Engineer: The target is the archaeal acetyl-CoA decarbonylase/synthase complex subunit epsilon: MATDPWQRAEIPGPVKASVITKSDVVVALLKKAKRPILVVGHEAAKMDIGGEKLIDYIIRLAKAKNIPVVATAHTIKEFVDRGYTPAAWMPAVDIGQRLLDPEWKGLDGQGQYDLALFVGMPYYMEWVILASLKHYALNTKTISLDRYFQPHATWSFPNLSVDEYRKRLKEVLEKLGGE

The starting minibinder is: GRRIIREIKRILREIMRILHKIAMKILQIIEELEEDDDDDDDELIEELKEILPIIKNAVDRIEDILEELERRERENQ

Predicted structure:
Amino acid sequence: MATDPWQRAEIPGPVKASVITKSDVVVALLKKAKRPILVVGHEAAKMDIGGEKLIDYIIRLAKAKNIPVVATAHTIKEFVDRGYTPAAWMPAVDIGQRLLDPEWKGLDGQGQYDLALFVGMPYYMEWVILASLKHYALNTKTISLDRYFQPHATWSFPNLSVDEYRKRLKEVLEKLGGE
Amino acid sequence: GRRIIREIKRILREIMRILHKIAMKILQIIEELEEDDDDDDDELIEELKEILPIIKNAVDRIEDILEELERRERENQ
Repeated sequence: MATDPWQRAEIPGPVKASVITKSDVVVALLKKAKRPILVVGHEAAKMDIGGEKLIDYIIRLAKAKNIPVVATAHTIKEFVDRGYTPAAWMPAVDIGQRLLDPEWKGLDGQGQYDLALFVGMPYYMEWVILASLKHYALNTKTISLDRYFQPHATWSFPNLSVDEYRKRLKEVLEKLGGE
Repeated sequence: GRRIIREIKRILREIMRILHKIAMKILQIIEELEEDDDDDDDELIEELKEILPIIKNAVDRIEDILEELERRERENQ
């Protein structure tokens, strides 16, 4: 029995991200995802998180769950210098528009993604992309793994100090079996 | 009535869709200007970035209005 399209496309009011208070949430979402993708913004290229580099944690996360990485802007060099080859590289708006396109067949031709993780992106850029995905990519859940709360994600870290951020990322990696 | 509320919701959703498209186009322009690495563009980039919070606030207010209209429809059933 079909319902009116606008009843299914209607998202009531300002639905805000669920706050990630336990690393177990990220682990559970990754376990349930059939087609996860990790979008890495240009701020990740050089970001220091208390004596360690964010990009090293990103690589460990991607390897732990075999998550395809999309390098945006000029982050590709930082990945390659560490012996890691992203699945793709393209501007942030480009991958945002592909995730919005219901006909996109994915990086591998196997279809659209059901979980998109975002990390290392400038706040305003991530906000715009997440807001669009929230309203128009209804079959894709999103996680913001940045240290500032993103209200338009499905799940987001709260505002975190750099040290709290490092600890949260490390906990996710430890629970995924990656250290 | 309920017909007026449905029409207002339709219009507000269309406006929100346009706002999201504008925001994405502004991001595209900013990315292109930043790759140009031209110092003459710095002021334009900052002006474009200042438009994004305005769009964000408009979207948030439209979301609030849509939530209120949805509540009213539930009460009229």

Analyst: All structures and binding outcomes here are computed, not measured.

Engineer: Should asparagine in place of the binder's Glu70 be avoided?

Analyst: Not necessarily; it's predicted to be neutral. Neither side chain keeps steady contact with the target from this spot on the second helix, so the charge seems dispensable. The starting design remains the reference.

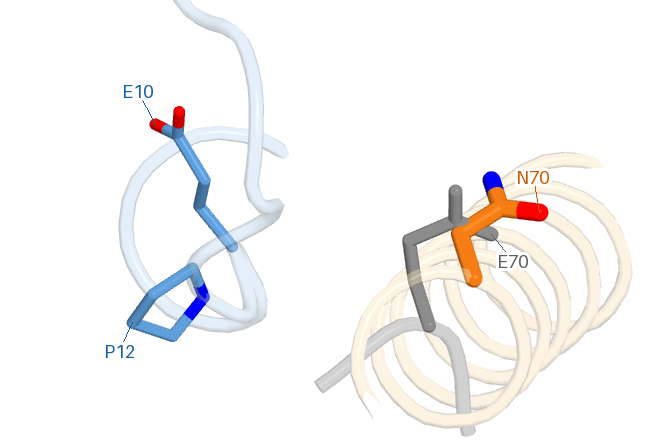
Asparagine in place of Glu70 near target Glu10 and Pro12, with the old side chain gray, the new one orange and target residues blue. The close-ups each come from a single predicted structure, whose polar contacts are dashed; the text counts only contacts that most of the models share.

Engineer: Does leucine in place of Glu63, on the same helix, weaken binding?

Analyst: Yes, in the prediction it does. Both residues rest against target Pro14 and His135, but glutamate also forms a salt bridge with target Lys134 and a hydrogen bond to His135. Leucine can make neither, which probably explains the loss. Glu63 stays.

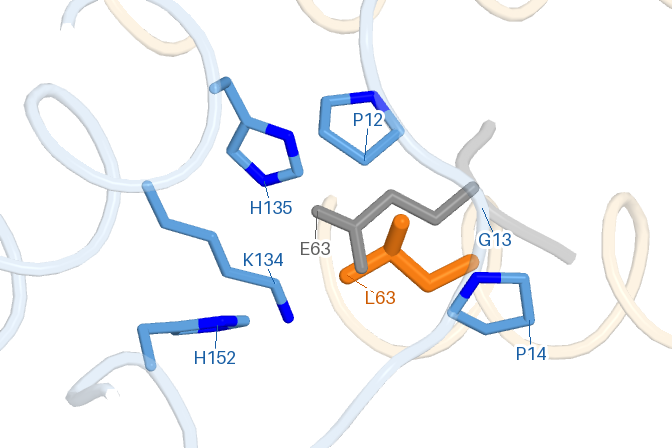
Leucine in place of Glu63, with target Pro14, Lys134 and His135.

Engineer: Take histidine in place of Arg13, methionine in place of Arg17, isoleucine in place of His20 and leucine in place of Asp64. Is the association less stable?

Analyst: Yes, the modelled association is far less stable. On the first helix, His20 lies against target Ala131, Ser132, His135 and Tyr136, while isoleucine reaches only Ser132. Met17 still touches Tyr136 but lacks the backbone hydrogen bond, and position 13 only grazes it either way. Leu64 gains a closer contact with target Pro14, yet the binder shifts, parting its Met24 from target Gly96 and its Leu27 from target Val93. No single substitution can be blamed, and none is kept.

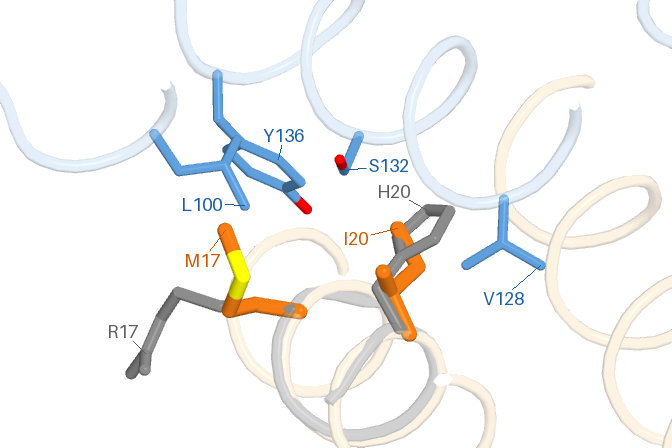
Isoleucine in place of His20 and methionine in place of Arg17, with the old binder laid onto the new pose by target Val128, Ser132 and Tyr136.

Engineer: Is lysine in place of both Arg6 and Glu31 a neutral change for binding?

Analyst: No, it's predicted to be highly detrimental, and the binder has no reliable placement. Arg6 has no lasting target contact. Glu31, further along the first helix, nestles among target Pro91, Ala92, Val93 and Met125 and hydrogen-bonds to the backbone of Ala92 and Val93. A carboxylate can accept bonds from backbone amides and lysine cannot, so position 31 is the likelier cause. Both are dropped.

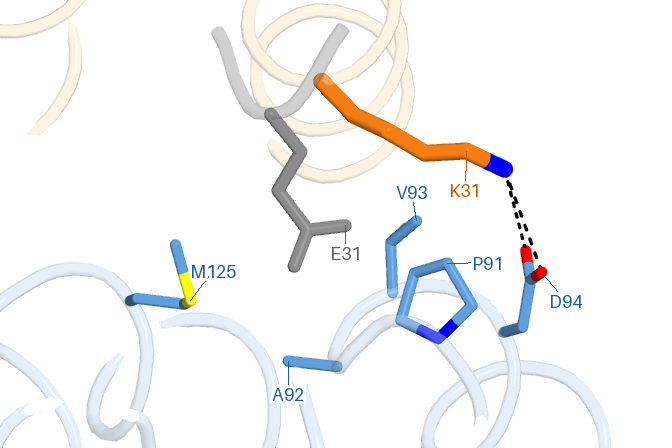
Lysine in place of Glu31, with target Pro91, Ala92, Val93 and Met125.

Engineer: Should leucine in place of His20 be avoided?

Analyst: No, it boosts predicted binding. Of histidine's partners on the target, leucine keeps only Ala131, and the binder shifts. On its second helix, Pro53 and Lys56 now meet target Tyr124, and Val59 meets target Trp127. Meanwhile binder Leu27 leaves Val93 and Tyr124, and binder Lys49 leaves Tyr124. A nonpolar side chain suits alanine's methyl group and may let the helices settle better, though the contacts alone don't establish that. This design becomes the reference.

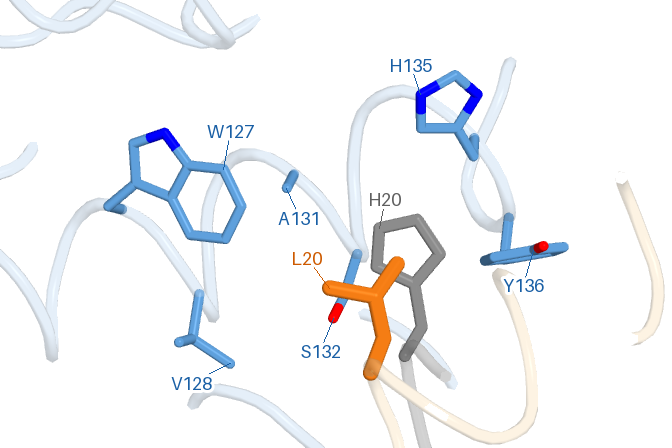
Leucine in place of His20, with target Ala131, Ser132, His135 and Tyr136.

Engineer: Do histidine in place of Arg71 and threonine in place of Arg74 weaken binding?

Analyst: No, predicted binding looks unaffected. Both sit near the end of the second helix and have no regular partner on the target, before or after. The reference is unchanged.

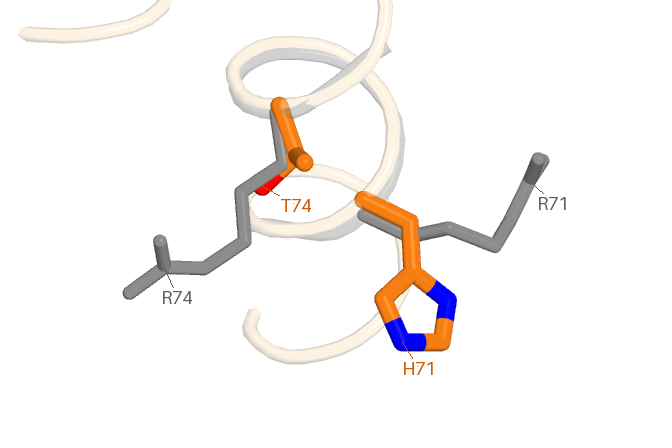
Histidine in place of Arg71 and threonine in place of Arg74, with the old binder laid onto the new pose and no target residue close enough to draw.

Engineer: What about lysine in place of Leu20, tyrosine in place of Leu27, alanine in place of Glu31 and tyrosine in place of Arg74? Is the association less stable?

Analyst: Yes, much less stable in the prediction, with no trustworthy arrangement of the complex. In the reference, Leu20 touches target Ala131, Leu27 sits against target Met125 and Val128, and Arg74 is off the interface. Lysine brings charge to a nonpolar contact, tyrosine at 27 may be too bulky, and alanine cannot make Glu31's hydrogen bonds. Any of these could be responsible, and all are discarded.

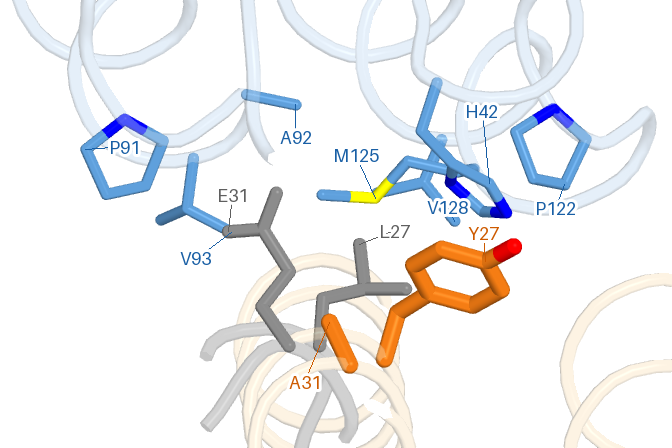
Tyrosine in place of Leu27 and alanine in place of Glu31, with target Ala92, Val93, Met125 and Val128.

Engineer: Are leucine in place of Met16 and threonine in place of Arg17 neutral for binding?

Analyst: Yes, they're predicted to be neutral. Leucine takes over methionine's contact with target His135. Threonine keeps the contact and backbone hydrogen bond with target Tyr136 and adds another hydrogen bond to it, while binder Glu63 loses a salt bridge with target Lys16. The gain and loss may offset each other. The reference stands.

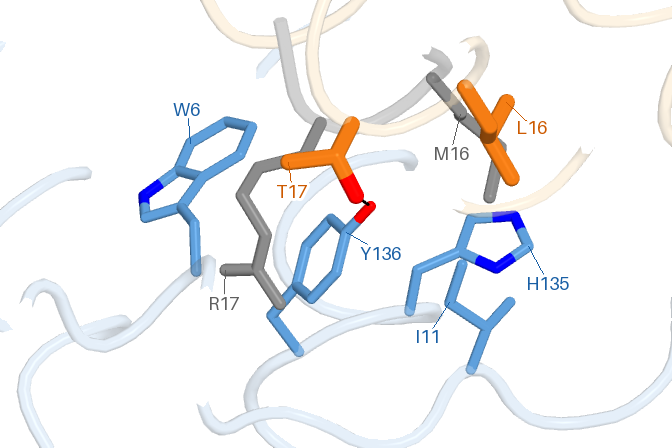
Leucine in place of Met16 and threonine in place of Arg17, with target His135 and Tyr136.

Engineer: Should phenylalanine in place of Leu20 be avoided?

Analyst: Yes, predicted binding drops. The ring reaches beyond target Ala131 to His135 and Tyr136, much as histidine does. The starting contacts of binder Leu27 and Lys49 return, while binder Pro53 and Lys56 lose target Tyr124. A ring here may hold the binder in a less favorable position, even though it touches more of the target. Leu20 stays.

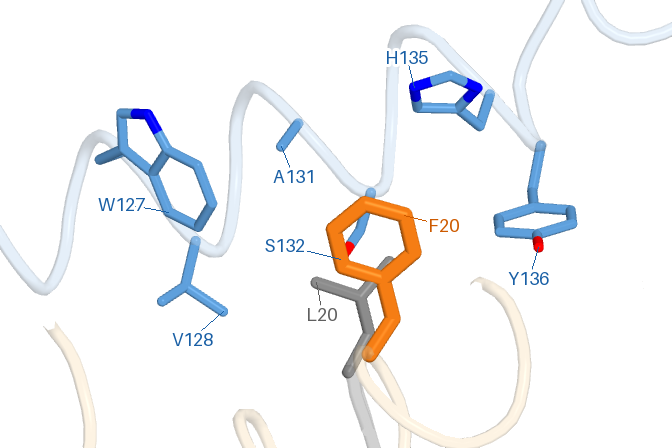
Phenylalanine in place of Leu20, with target Ala131, His135 and Tyr136.

Engineer: Do methionine in place of Lys56 and asparagine in place of Asp64 weaken binding?

Analyst: No, they're predicted to strengthen it. Lys56 lies against target Tyr124 and Trp127, whereas methionine lies against Trp127 and Val128, a nonpolar patch that plausibly prefers an uncharged chain. Asp64 has no steady contact, and asparagine just brushes the target loop from Ile11 to Pro14.

The binder also moves. Its Met24 gains target Gln97 and its Leu27 regains Val93 and Tyr124, while its Pro53, Val59 and Glu63 let go of target Tyr124, Trp127 and Lys16, respectively. The credit belongs to the pair, and this design is the new reference.

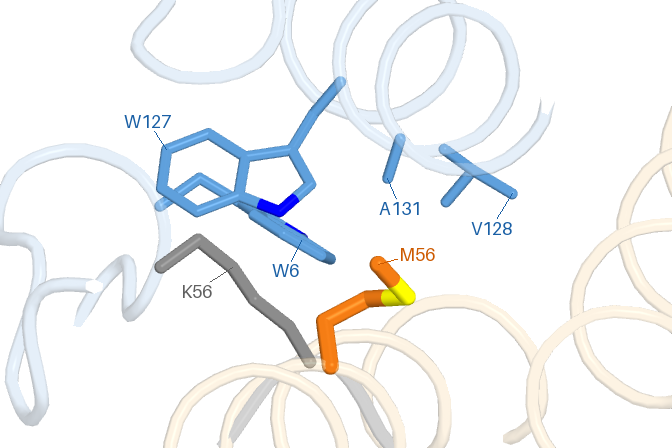
Methionine in place of Lys56, with the old binder laid onto the new pose by target Trp127, Val128 and Ala131.

Engineer: Consider glutamate in place of Asp38, isoleucine in place of Leu52, alanine in place of Glu67 and phenylalanine in place of Arg71. Do they make the association less stable?

Analyst: No, the computed association becomes more stable. Leu52 touches target Tyr124, and isoleucine adds Val128, while neighboring binder Pro53 picks up target Trp127. Alanine keeps Glu67's contact with target Pro14, which needs no charge. Position 71 and position 38, in the connecting loop, stay off the interface. A snugger nonpolar fit around position 52 is a plausible reason, but that substitution isn't isolated. All four enter the reference.

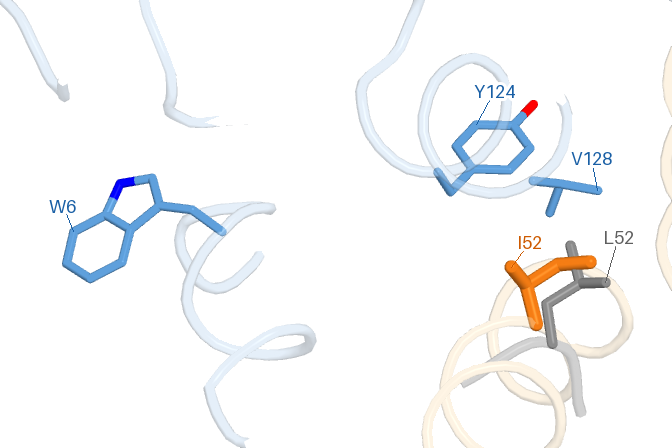
Isoleucine in place of Leu52, with target Tyr124 and Val128.

Engineer: Is lysine in place of Arg17 a neutral change?

Analyst: Yes, predicted binding is about the same. Lysine is also long and positive, and it preserves both the contact and the backbone hydrogen bond with target Tyr136. The reference keeps arginine.

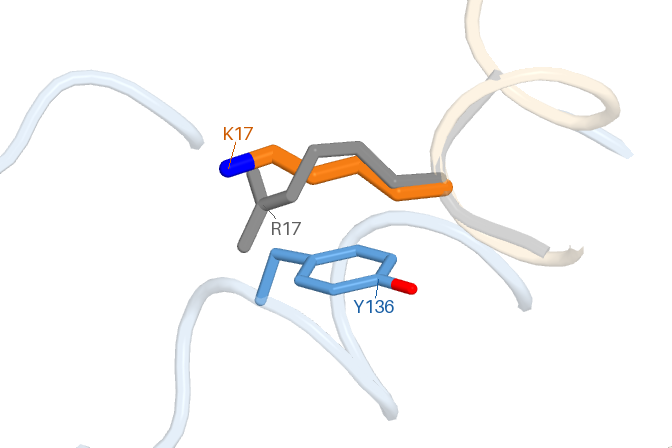
Lysine in place of Arg17, with target Tyr136.

Engineer: Should a design with tyrosine in place of Arg13, arginine in place of both Ala23 and Glu31, and phenylalanine in place of Pro53 be avoided?

Analyst: Yes, predicted binding drops sharply, and the binder's position becomes uncertain. In the reference, Arg13 has a backbone hydrogen bond with target Tyr136, Ala23 fits against target Val128, and Pro53 meets target Arg8 and Trp127. Large side chains could crowd the last two sites, and arginine cannot accept Glu31's hydrogen bonds. Every design replacing Glu31 so far fares this way, though always with other substitutions present. None is kept.

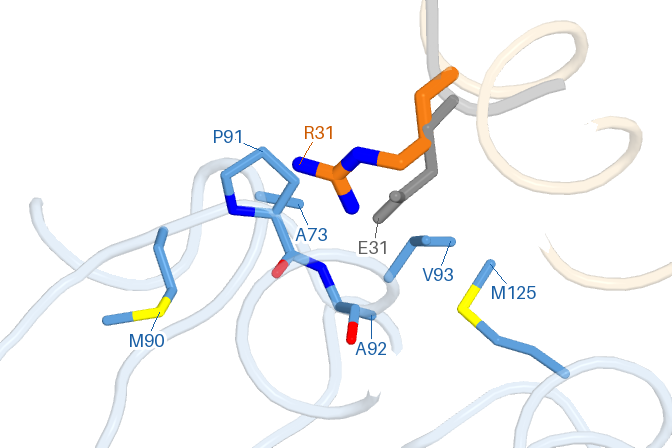
Arginine in place of Glu31, with the variant laid onto the earlier design's pose by target Pro91, Ala92, Val93 and Met125.

Engineer: Does lysine in place of Arg17 weaken binding when paired with asparagine in place of Asp41?

Analyst: No, modelled binding looks unaffected. Lys17 again holds target Tyr136 as arginine does. Position 41, at the start of the second helix, doesn't engage the target with either side chain. Neither is carried forward.

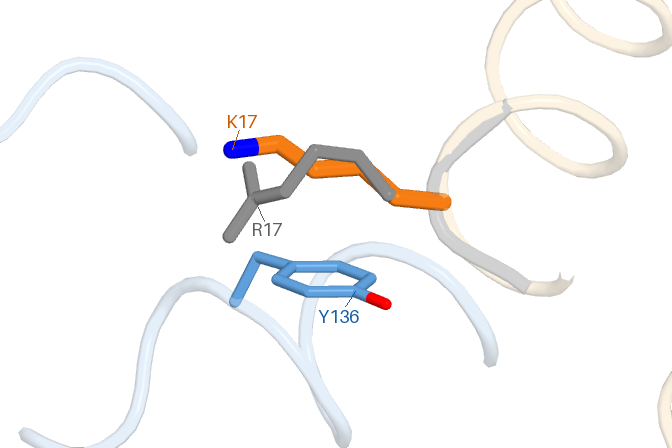
Lysine in place of Arg17, beside target Tyr136.

Engineer: Does serine in place of Ala23 make the association less stable?

Analyst: No, predicted stability is about the same. Serine touches target Val128 just as alanine does, and its small hydroxyl apparently fits without adding anything. Ala23 stays.

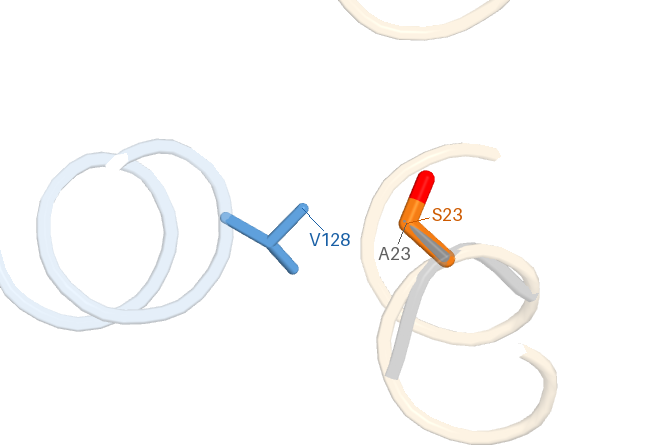
Serine in place of Ala23, with target Val128.

Engineer: Is leucine in place of Arg2 neutral for binding?

Analyst: Yes, it's expected to be neutral. This tip of the first helix forms no lasting contact, so leucine has no target surface to cover. The reference keeps Arg2.

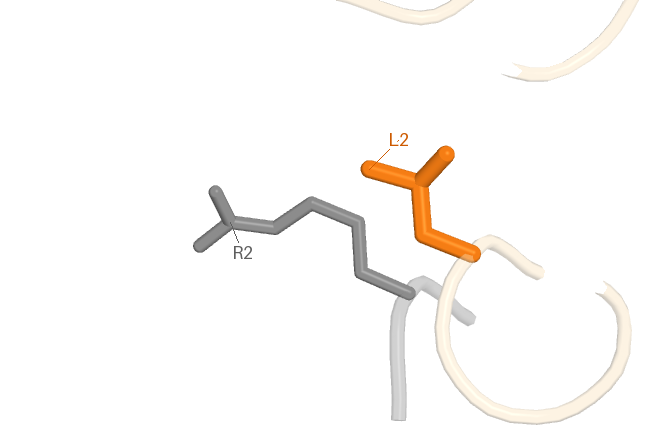
Leucine in place of Arg2, with no target residue close enough to draw.

Engineer: Should valine in place of Pro53 be avoided?

Analyst: Not necessarily; the prediction is neutral. Proline sits against target Arg8 and Trp127, whereas valine only skims Trp127, and binder Ile52 loses target Val128. The contacts don't explain why that costs nothing, though removing a proline from a helix might compensate. Pro53 stays.

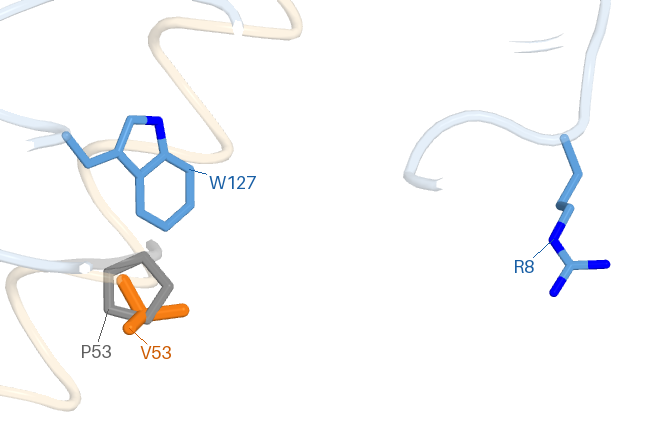
Valine in place of Pro53, with target Arg8 and Trp127.

Engineer: Which design is best overall?

Analyst: The current reference, which carries Leu20, Glu38, Ile52, Met56, Asn64, Ala67 and Phe71. It is predicted to bind far better than the start, with a confidently modelled interface. Its sequence is: GRRIIREIKRILREIMRILLKIAMKILQIIEELEEDDEDDDDELIEELKEIIPIIMNAVDRIENILAELEFRERENQ

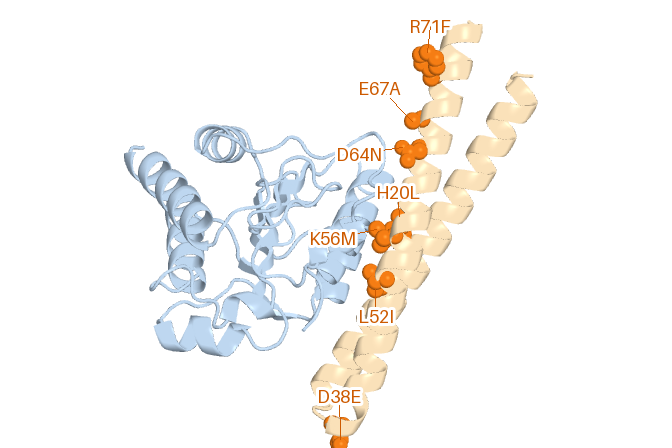
The whole final complex, with the target pale blue, the binder pale orange and side chains that differ from the start as orange spheres.

Engineer: What does this target want from a binder?

Analyst: The predictions favor a nonpolar center with polar anchors on either side. Binder Met24, Leu27, Ile52 and Met56 cover the surface formed by target Val93, Tyr124, Met125, Trp127 and Val128, although the evidence for Ile52 and Met56 comes from combined substitutions. Position 20 prefers leucine to histidine or phenylalanine against target Ala131, and position 23 accepts a small residue, alanine or serine.

The anchors are Glu63, which bonds with target Lys134 and His135, and probably Glu31, which bonds with the backbone of target Ala92 and Val93. Position 17 accepts arginine, lysine or threonine beside target Tyr136, and positions 2, 41, 70, 71 and 74 appear tolerant. The predictions argue against trading Glu63 for a nonpolar residue and, less directly, against replacing Glu31 or putting charge or extra bulk into the nonpolar center.